The target was a cyclic nucleotide-binding domain-containing protein from Verrucomicrobiota.

Target sequence: MEKSSDSHCPSCDDALWAKLTLFAELNRDELQTLLHQSSREQFAAGAKIVSYGDEGYCMYVILRGSARVTVPSPEGEVELAVLKAGDFFGEVALVDDGPRTADVTALEDCELLCITRMTLGVLAGLQPGAAIHLLASIGRALVARLRVGHRKYMDLLSHPA

Starting minibinder sequence: MSRKEIIKFFFSLVKFLAEALGDDDFLDEAEDIFEEYEDADDEGIEEFLEEVLRLLERFARRR

In silico complex, binder last:
Amino acid sequence: MEKSSDSHCPSCDDALWAKLTLFAELNRDELQTLLHQSSREQFAAGAKIVSYGDEGYCMYVILRGSARVTVPSPEGEVELAVLKAGDFFGEVALVDDGPRTADVTALEDCELLCITRMTLGVLAGLQPGAAIHLLASIGRALVARLRVGHRKYMDLLSHPA
Amino acid sequence: MSRKEIIKFFFSLVKFLAEALGDDDFLDEAEDIFEEYEDADDEGIEEFLEEVLRLLERFARRR
Repeated sequence: MEKSSDSHCPSCDDALWAKLTLFAELNRDELQTLLHQSSREQFAAGAKIVSYGDEGYCMYVILRGSARVTVPSPEGEVELAVLKAGDFFGEVALVDDGPRTADVTALEDCELLCITRMTLGVLAGLQPGAAIHLLASIGRALVARLRVGHRKYMDLLSHPA
Repeated sequence: MSRKEIIKFFFSLVKFLAEALGDDDFLDEAEDIFEEYEDADDEGIEEFLEEVLRLLERFARRR
């Protein structure tokens, strides 16, 4: 595992994360630029990555691991989603200064990419194609989330048994 | 996120990029697209995304 003398090989990083859905539309140069302009954060299993009500400045992309999205309610925590590598959360922070609207907790050890509004601005200046393809990937993911929610609703209305 | 929230999200990001690059023509074109799709239904959101992507690609080529 640590046998590689060049542990920061760009092609190794590209191959590992190029498989993630969010990065699928980025070519290798674009992905490398995004990774270089973004910060990485690690969270241990059980750690709270974002807390409901806190201010947040970045969108997180899960590079490795999984996380659970919950909201508080009078009857306790309500789970909204489980996110895996390639999924993102907190994207609203890119456009809105408001507080986080959910808790996100690591289910296992996680490595995350933190993308800020400044990250996007720098990316657009250095390599506009990377910014375009990242926005395209986010957009397609959000549309896909919308369609899954709609299909679940239609399934509930049809004959389940 | 609702389709309206997705459209507003993209408008805000595209506006930010246009302002970061100082390109008023790009901003104007983006505003025209967002006005056209402000009340889009589920089918319209995919058309909206395609239009935004075309605009972004044209802009990237000019830079």

All structures and binding effects described here came from computation rather than measurement.

The first mutant changed the binder's leucine 13 to tyrosine and glutamate 46 to aspartate. Leu13, in helix 1, had rested against the target's Leu94, Val95 and Leu135, while Glu46, in helix 3, lay along the target's Arg147 in a salt bridge. The mutant was predicted to bind more weakly than the starting design, which remained the reference. Tyr13 touched the target's Leu120 and Leu135 but left Leu94 and Val95, and Asp46 kept the salt bridge without the packing. Either loss could have been responsible.

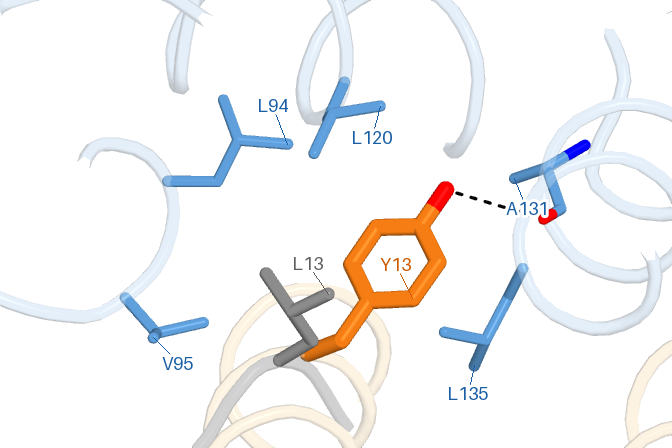
Leucine 13 to tyrosine, with the old side chain gray, the new one orange and target residues, including Leu94, Val95, Leu120 and Leu135, blue. Dashes in these pictures mark polar contacts in a single prediction; only those that persist from model to model count as bonds in the text.

The next mutant combined phenylalanine 16 to tryptophan with arginine 54 to glutamate. Phe16, in helix 1, had covered the target's Arg117, Leu120 and Gly121, whereas Arg54 had no lasting partner. Predicted binding was essentially unchanged. Trp16 covered the same residues and Glu54 stayed out of contact, suggesting that this patch had room for a larger ring but little use for it.

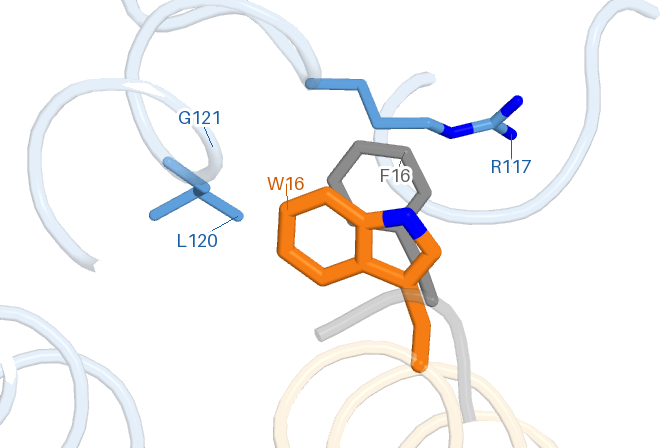
Phenylalanine 16 to tryptophan, beside the target's Arg117, Leu120 and Gly121.

Phenylalanine 16 to tryptophan was then paired with phenylalanine 10 to asparagine, which replaced a helix 1 ring lying on the target's Leu135 and Gly139. This pair was predicted to bind more weakly. No reliable bound arrangement emerged, so contacts could not explain the result. Since Trp16 had been tolerated before, a polar amide on a nonpolar surface was the likelier cause.

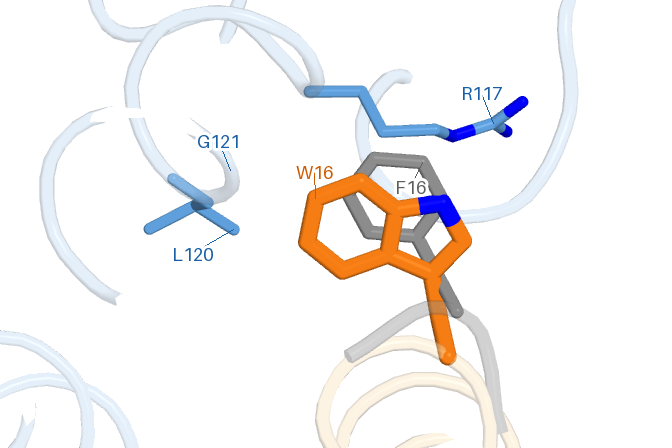
Phenylalanine 16 to tryptophan, with the target's Arg117, Leu120 and Gly121.

Leucine 53 to isoleucine altered a helix 3 residue that touched the target's Ala136. The mutant was predicted to bind about as tightly as the reference. Ile53 kept that contact, so the two isomers seemed interchangeable in this setting.

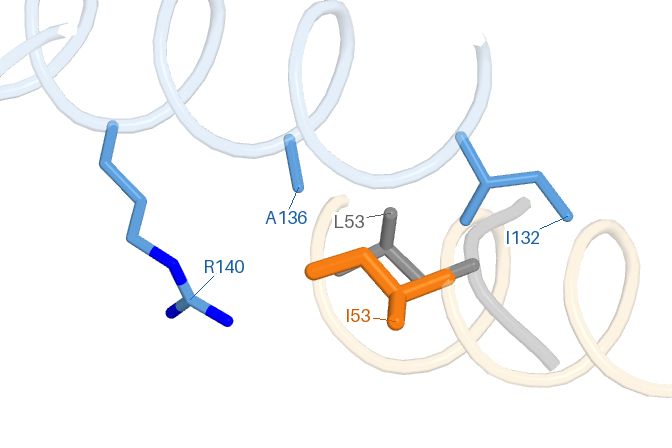
Leucine 53 to isoleucine, near the target's Ile132, Ala136 and Arg140.

Glutamate 29 to glutamine removed a charge from helix 2, at a position with no persistent target contact. Computed binding stayed about level. Gln29 found no partner either, which probably explained the indifference.

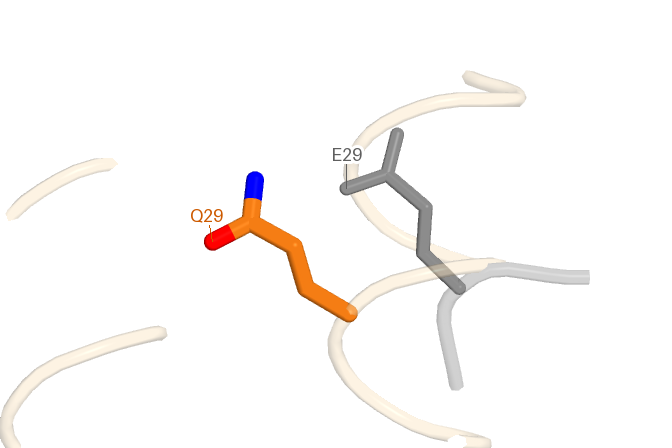
Glutamate 29 to glutamine, with no target residue near enough to be drawn.

Serine 12 to arginine lengthened a helix 1 side chain that leaned on the target's Val95. The prediction showed little difference in binding. Arg12 still met Val95, and the binder's Leu17 reached the target's Ala124, but the new charge formed no salt bridge and apparently added little.

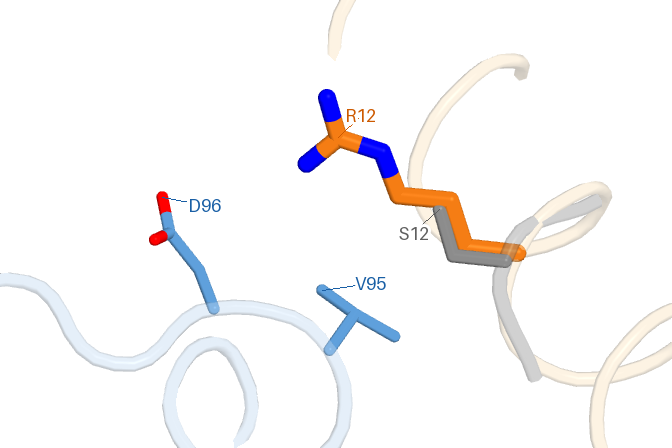
Serine 12 to arginine, beside the target's Val95 and Asp96.

Phenylalanine 10 to valine shrank the side chain lying on the target's Leu135 and Gly139. This mutant was predicted to bind much as the reference did. Val10 only grazed Leu135, implying that the aromatic ring had contributed little overall.

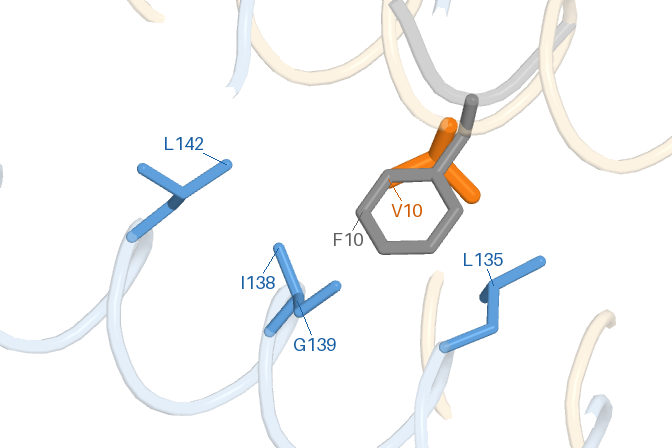
Phenylalanine 10 to valine, with the target's Leu135, Ile138, Gly139 and Leu142.

Phenylalanine 9 to leucine came together with phenylalanine 16 to tyrosine. From helix 1, Phe9 had spanned the target's Glu91, Val95, Ile138 and Leu142, and Phe16 the patch around the target's Leu120. Predicted binding hardly moved. Leu9 retained only Glu91 and Val95, while Tyr16 kept its patch and added a hydrogen bond to the backbone of the target's Arg117. The binder's Phe59 also met the target's Ile132, so gains and losses may have cancelled.

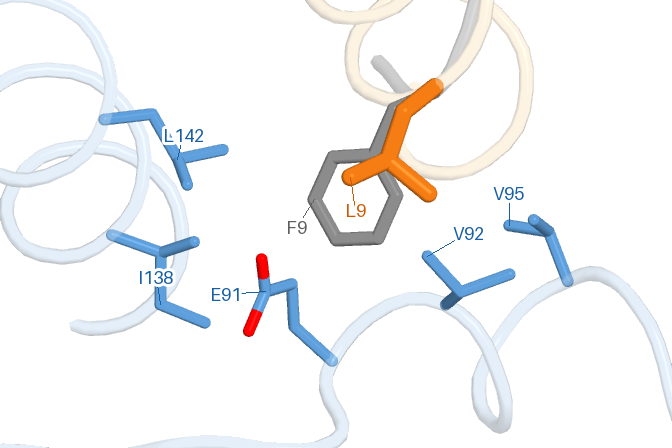
Phenylalanine 9 to leucine, among the target's Glu91, Val95, Ile138 and Leu142.

Another mutant joined phenylalanine 16 to glutamate with alanine 60 to histidine. Phe16 had lain over the target's Arg117, Leu120 and Gly121, and Ala60, in helix 3, had just brushed the target's Pro128 and Ile132. The combination was predicted to bind more weakly, and its placement on the target was too uncertain to assign contacts. A carboxylate plausibly suited the site less than the aromatic rings had, despite the nearby arginine, although His60 could have contributed.

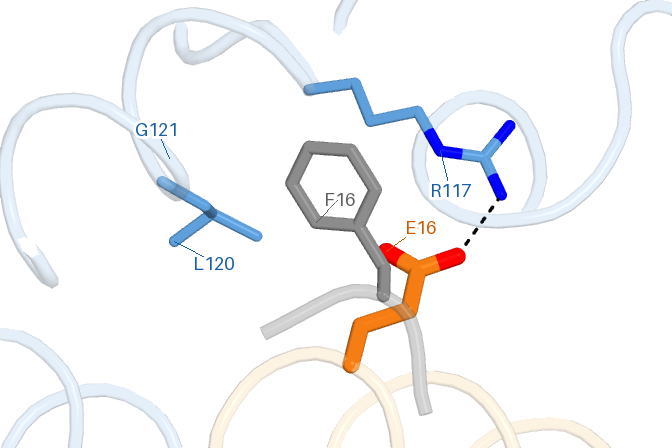
Phenylalanine 16 to glutamate, with the target's Arg117, Leu120 and Gly121.

Arginine 3 to lysine and alanine 60 to arginine changed residues in glancing contact with the target, the former at Leu146 and the latter at Pro128 and Ile132. No appreciable change in binding was predicted. Lys3 still skimmed Leu146, and Arg60 settled against the target's Gly129 and Ile132, contacts that were perhaps too peripheral to matter.

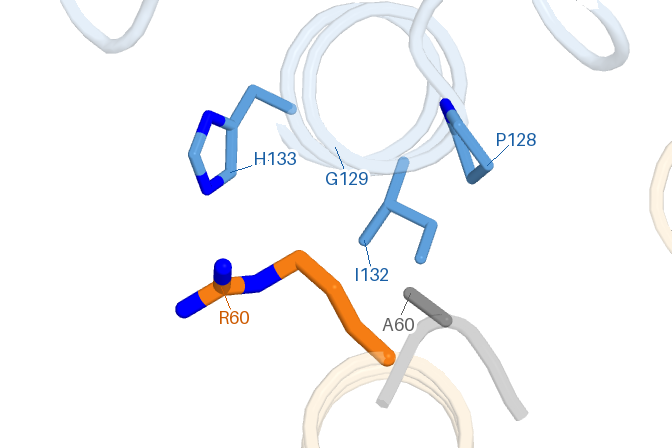
Alanine 60 to arginine, near the target's Pro128, Gly129, Ile132 and His133.

Phenylalanine 10 to methionine and phenylalanine 59 to lysine were made together, still on the starting design. Phe10 had contacted the target's Leu135 and Gly139, while Phe59, in helix 3, had no stable contact. The mutant was predicted to bind far more tightly and became the reference. Met10 lay on Gly139, Lys59 grazed the target's Ile132, and the binder's Leu17 gained the target's Ala131. Flexible methionine may have let the helix seat better, or lysine may have suited a position where a hydrophobic ring went unused. These modest contact changes did not explain so large a gain, and neither mutation was tested alone.

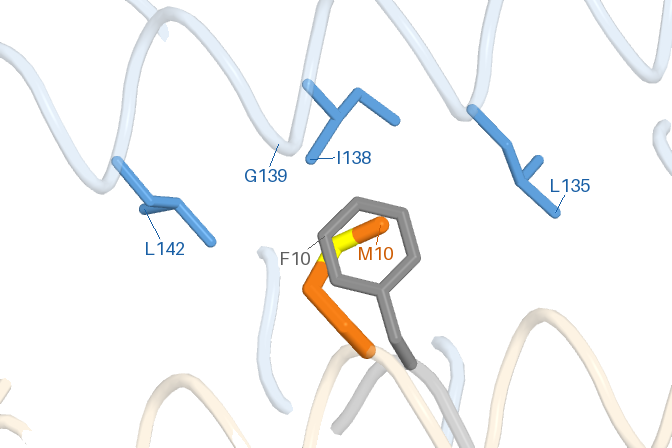
Phenylalanine 10 to methionine, with the target's Leu135, Ile138, Gly139 and Leu142.

Arginine 63 to tyrosine changed the binder's terminal residue, which had rested on the target's Pro128. Predicted to bind more tightly, this mutant became the reference in turn. Tyr63 touched both Pro128 and the target's Ile132, probably because a flat ring matched that nonpolar surface better than a charged chain. Elsewhere, the binder's Glu57 formed a salt bridge with the target's Arg140, and its Glu46 and Ala60 gained packing against the target's Arg147 and His133, respectively.

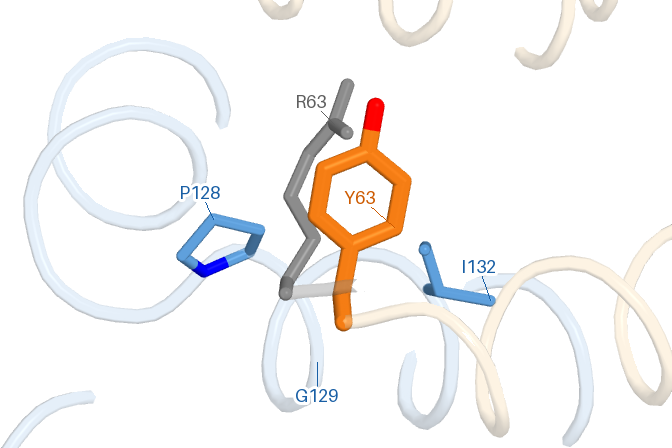
Arginine 63 to tyrosine, beside the target's Pro128, Gly129 and Ile132.

Phenylalanine 9 to glutamate replaced the ring that bridged the target's Glu91, Val95, Ile138 and Leu142. The resulting protein was predicted to bind far more weakly. Glu9 touched only the target's Val92 and Val95, and the binder's Met1 lost contact with Glu91. Leucine had also given up Ile138 and Leu142 in an earlier, tolerated pair, so the likely problem was a negative charge placed among nonpolar groups and near Glu91.

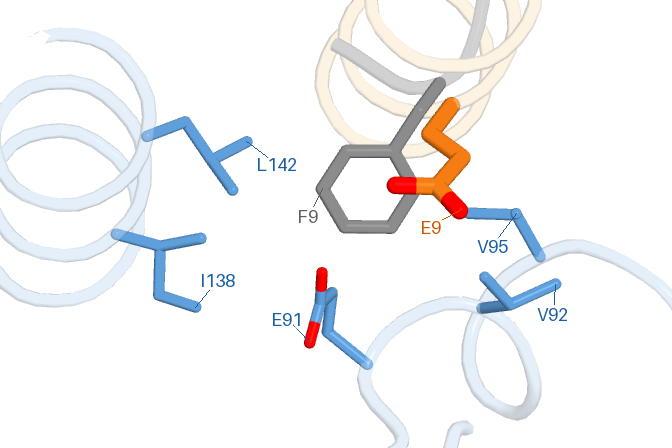
Phenylalanine 9 to glutamate, among the target's Glu91, Val92, Val95, Ile138 and Leu142.

Leucine 53 to isoleucine was tried again, now in a reference where Leu53 touched the target's Ala136, Gly139 and Arg140. This time the mutant was predicted to bind more tightly, and it was carried forward. Ile53 kept Gly139 and Arg140 but left Ala136, while the binder's Glu46 gained the target's Val143. The intervening mutations had perhaps repositioned helix 3 so that a beta-branched side chain fitted better.

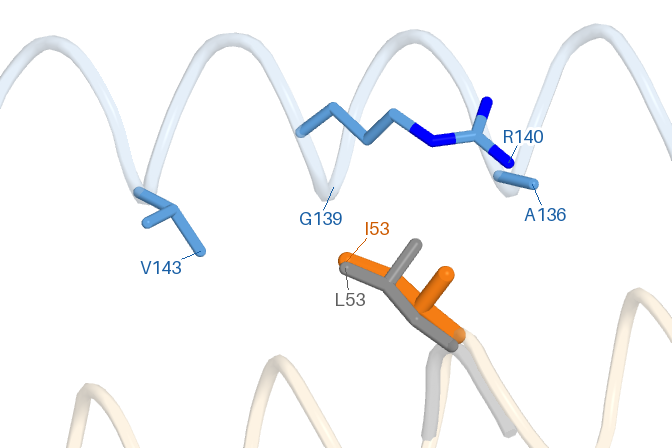
Leucine 53 to isoleucine, with the target's Ala136, Gly139, Arg140 and Val143.

Arginine 3 to glutamate reversed the charge of a helix 1 residue lying against the target's Leu146. Binding was predicted to stay about the same. Glu3 preserved the contact, and the binder's Met1 reached the target's Val92. The contact at position 3 presumably relied on the side chain's carbon atoms more than its charge.

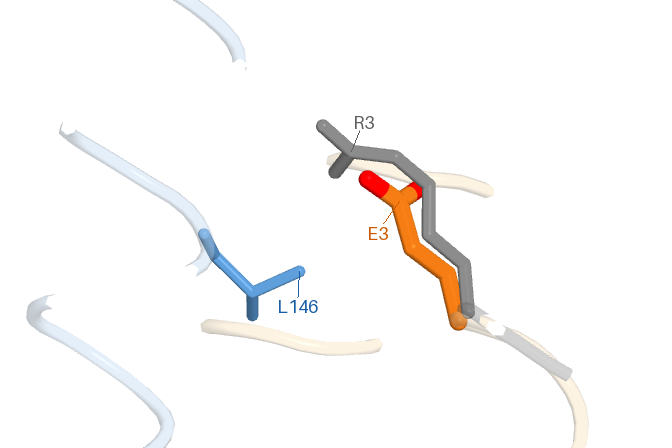
Arginine 3 to glutamate, beside the target's Leu146.

Phenylalanine 16 to tryptophan returned alongside glutamate 31 to phenylalanine. Phe16 still covered the target's Arg117, Leu120 and Gly121, and Glu31, in helix 2, had no regular partner. The pair was predicted to bind about as tightly as the reference. Trp16 held Leu120 and Gly121 without Arg117, the binder's Leu13 lost the target's Leu94, and Phe31 remained unengaged. Extra aromatic bulk again seemed to offer nothing.

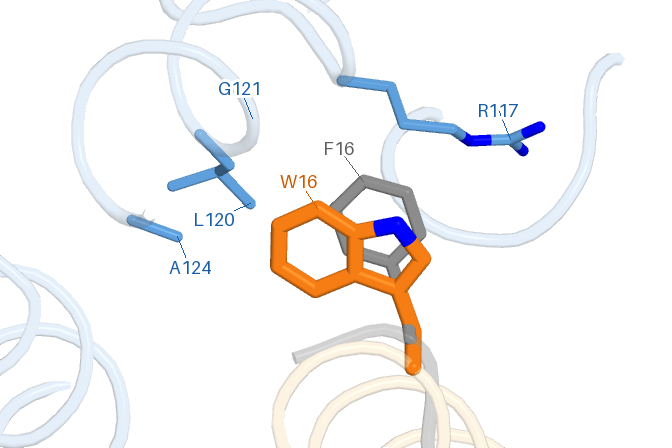
Phenylalanine 16 to tryptophan, near the target's Arg117, Leu120, Gly121 and Ala124.

Isoleucine 45 to glutamine changed a helix 3 residue that sat against the target's Leu146. With this mutation, the binder was predicted to bind more weakly. Gln45 made no lasting target contact, the binder's Glu46 lost the target's Val143, and contacts along helix 1 were reshuffled. The polar amide probably removed a nonpolar support at this end of the interface.

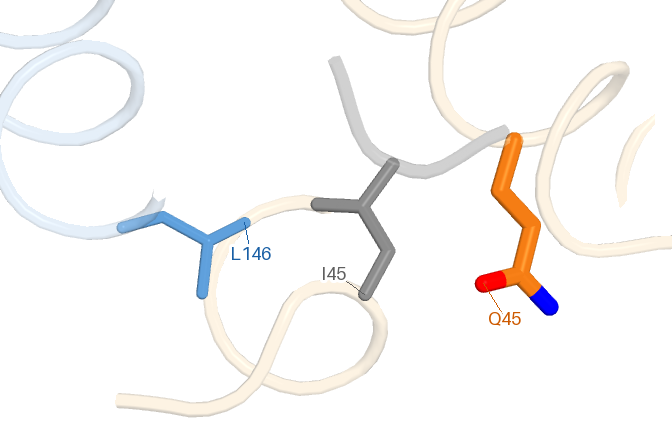
Isoleucine 45 to glutamine, beside the target's Leu146.

The best design overall carried phenylalanine 10 to methionine, leucine 53 to isoleucine, phenylalanine 59 to lysine and arginine 63 to tyrosine. It was predicted to bind far more tightly than the starting design, through a confidently modelled interface.

Final sequence: MSRKEIIKFMFSLVKFLAEALGDDDFLDEAEDIFEEYEDADDEGIEEFLEEVIRLLERKARRY

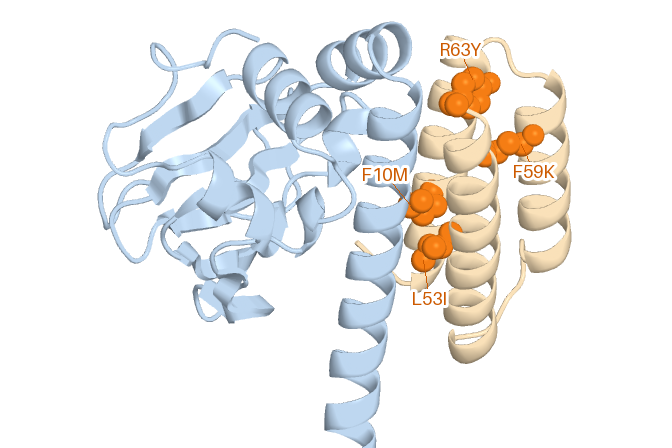
The final complex, with the target pale blue, the binder pale orange and the side chains that differ from the start as orange spheres.

The predictions favored a largely nonpolar face built from binder helices 1 and 3. On helix 1, this meant a hydrophobic residue at position 9 against the target's Val95, Ile138 and Leu142, leucine at 13 against its Leu94, Val95 and Leu135, and an aromatic ring at 16 over its Leu120 and Gly121. The binder's Leu17 and Leu21 extended that face toward the target's Ile132. Methionine at 10, over the target's Gly139, was favored jointly with lysine at 59.

Along helix 3 and the tail, the predictions favored isoleucine at 45 against the target's Leu146, tyrosine at 63 over its Pro128 and Ile132, and isoleucine at 53 once the other retained mutations were present. The binder's Leu49 and Leu56 filled out the surface, while its Glu46, Glu50 and Glu57 paired with the target's Arg147 and Arg140. The changes to avoid were a negative charge at binder position 9 and a polar amide at 45, with less certain warnings, drawn from double mutants, against Asn10, Glu16 and the pairing of Tyr13 with Asp46.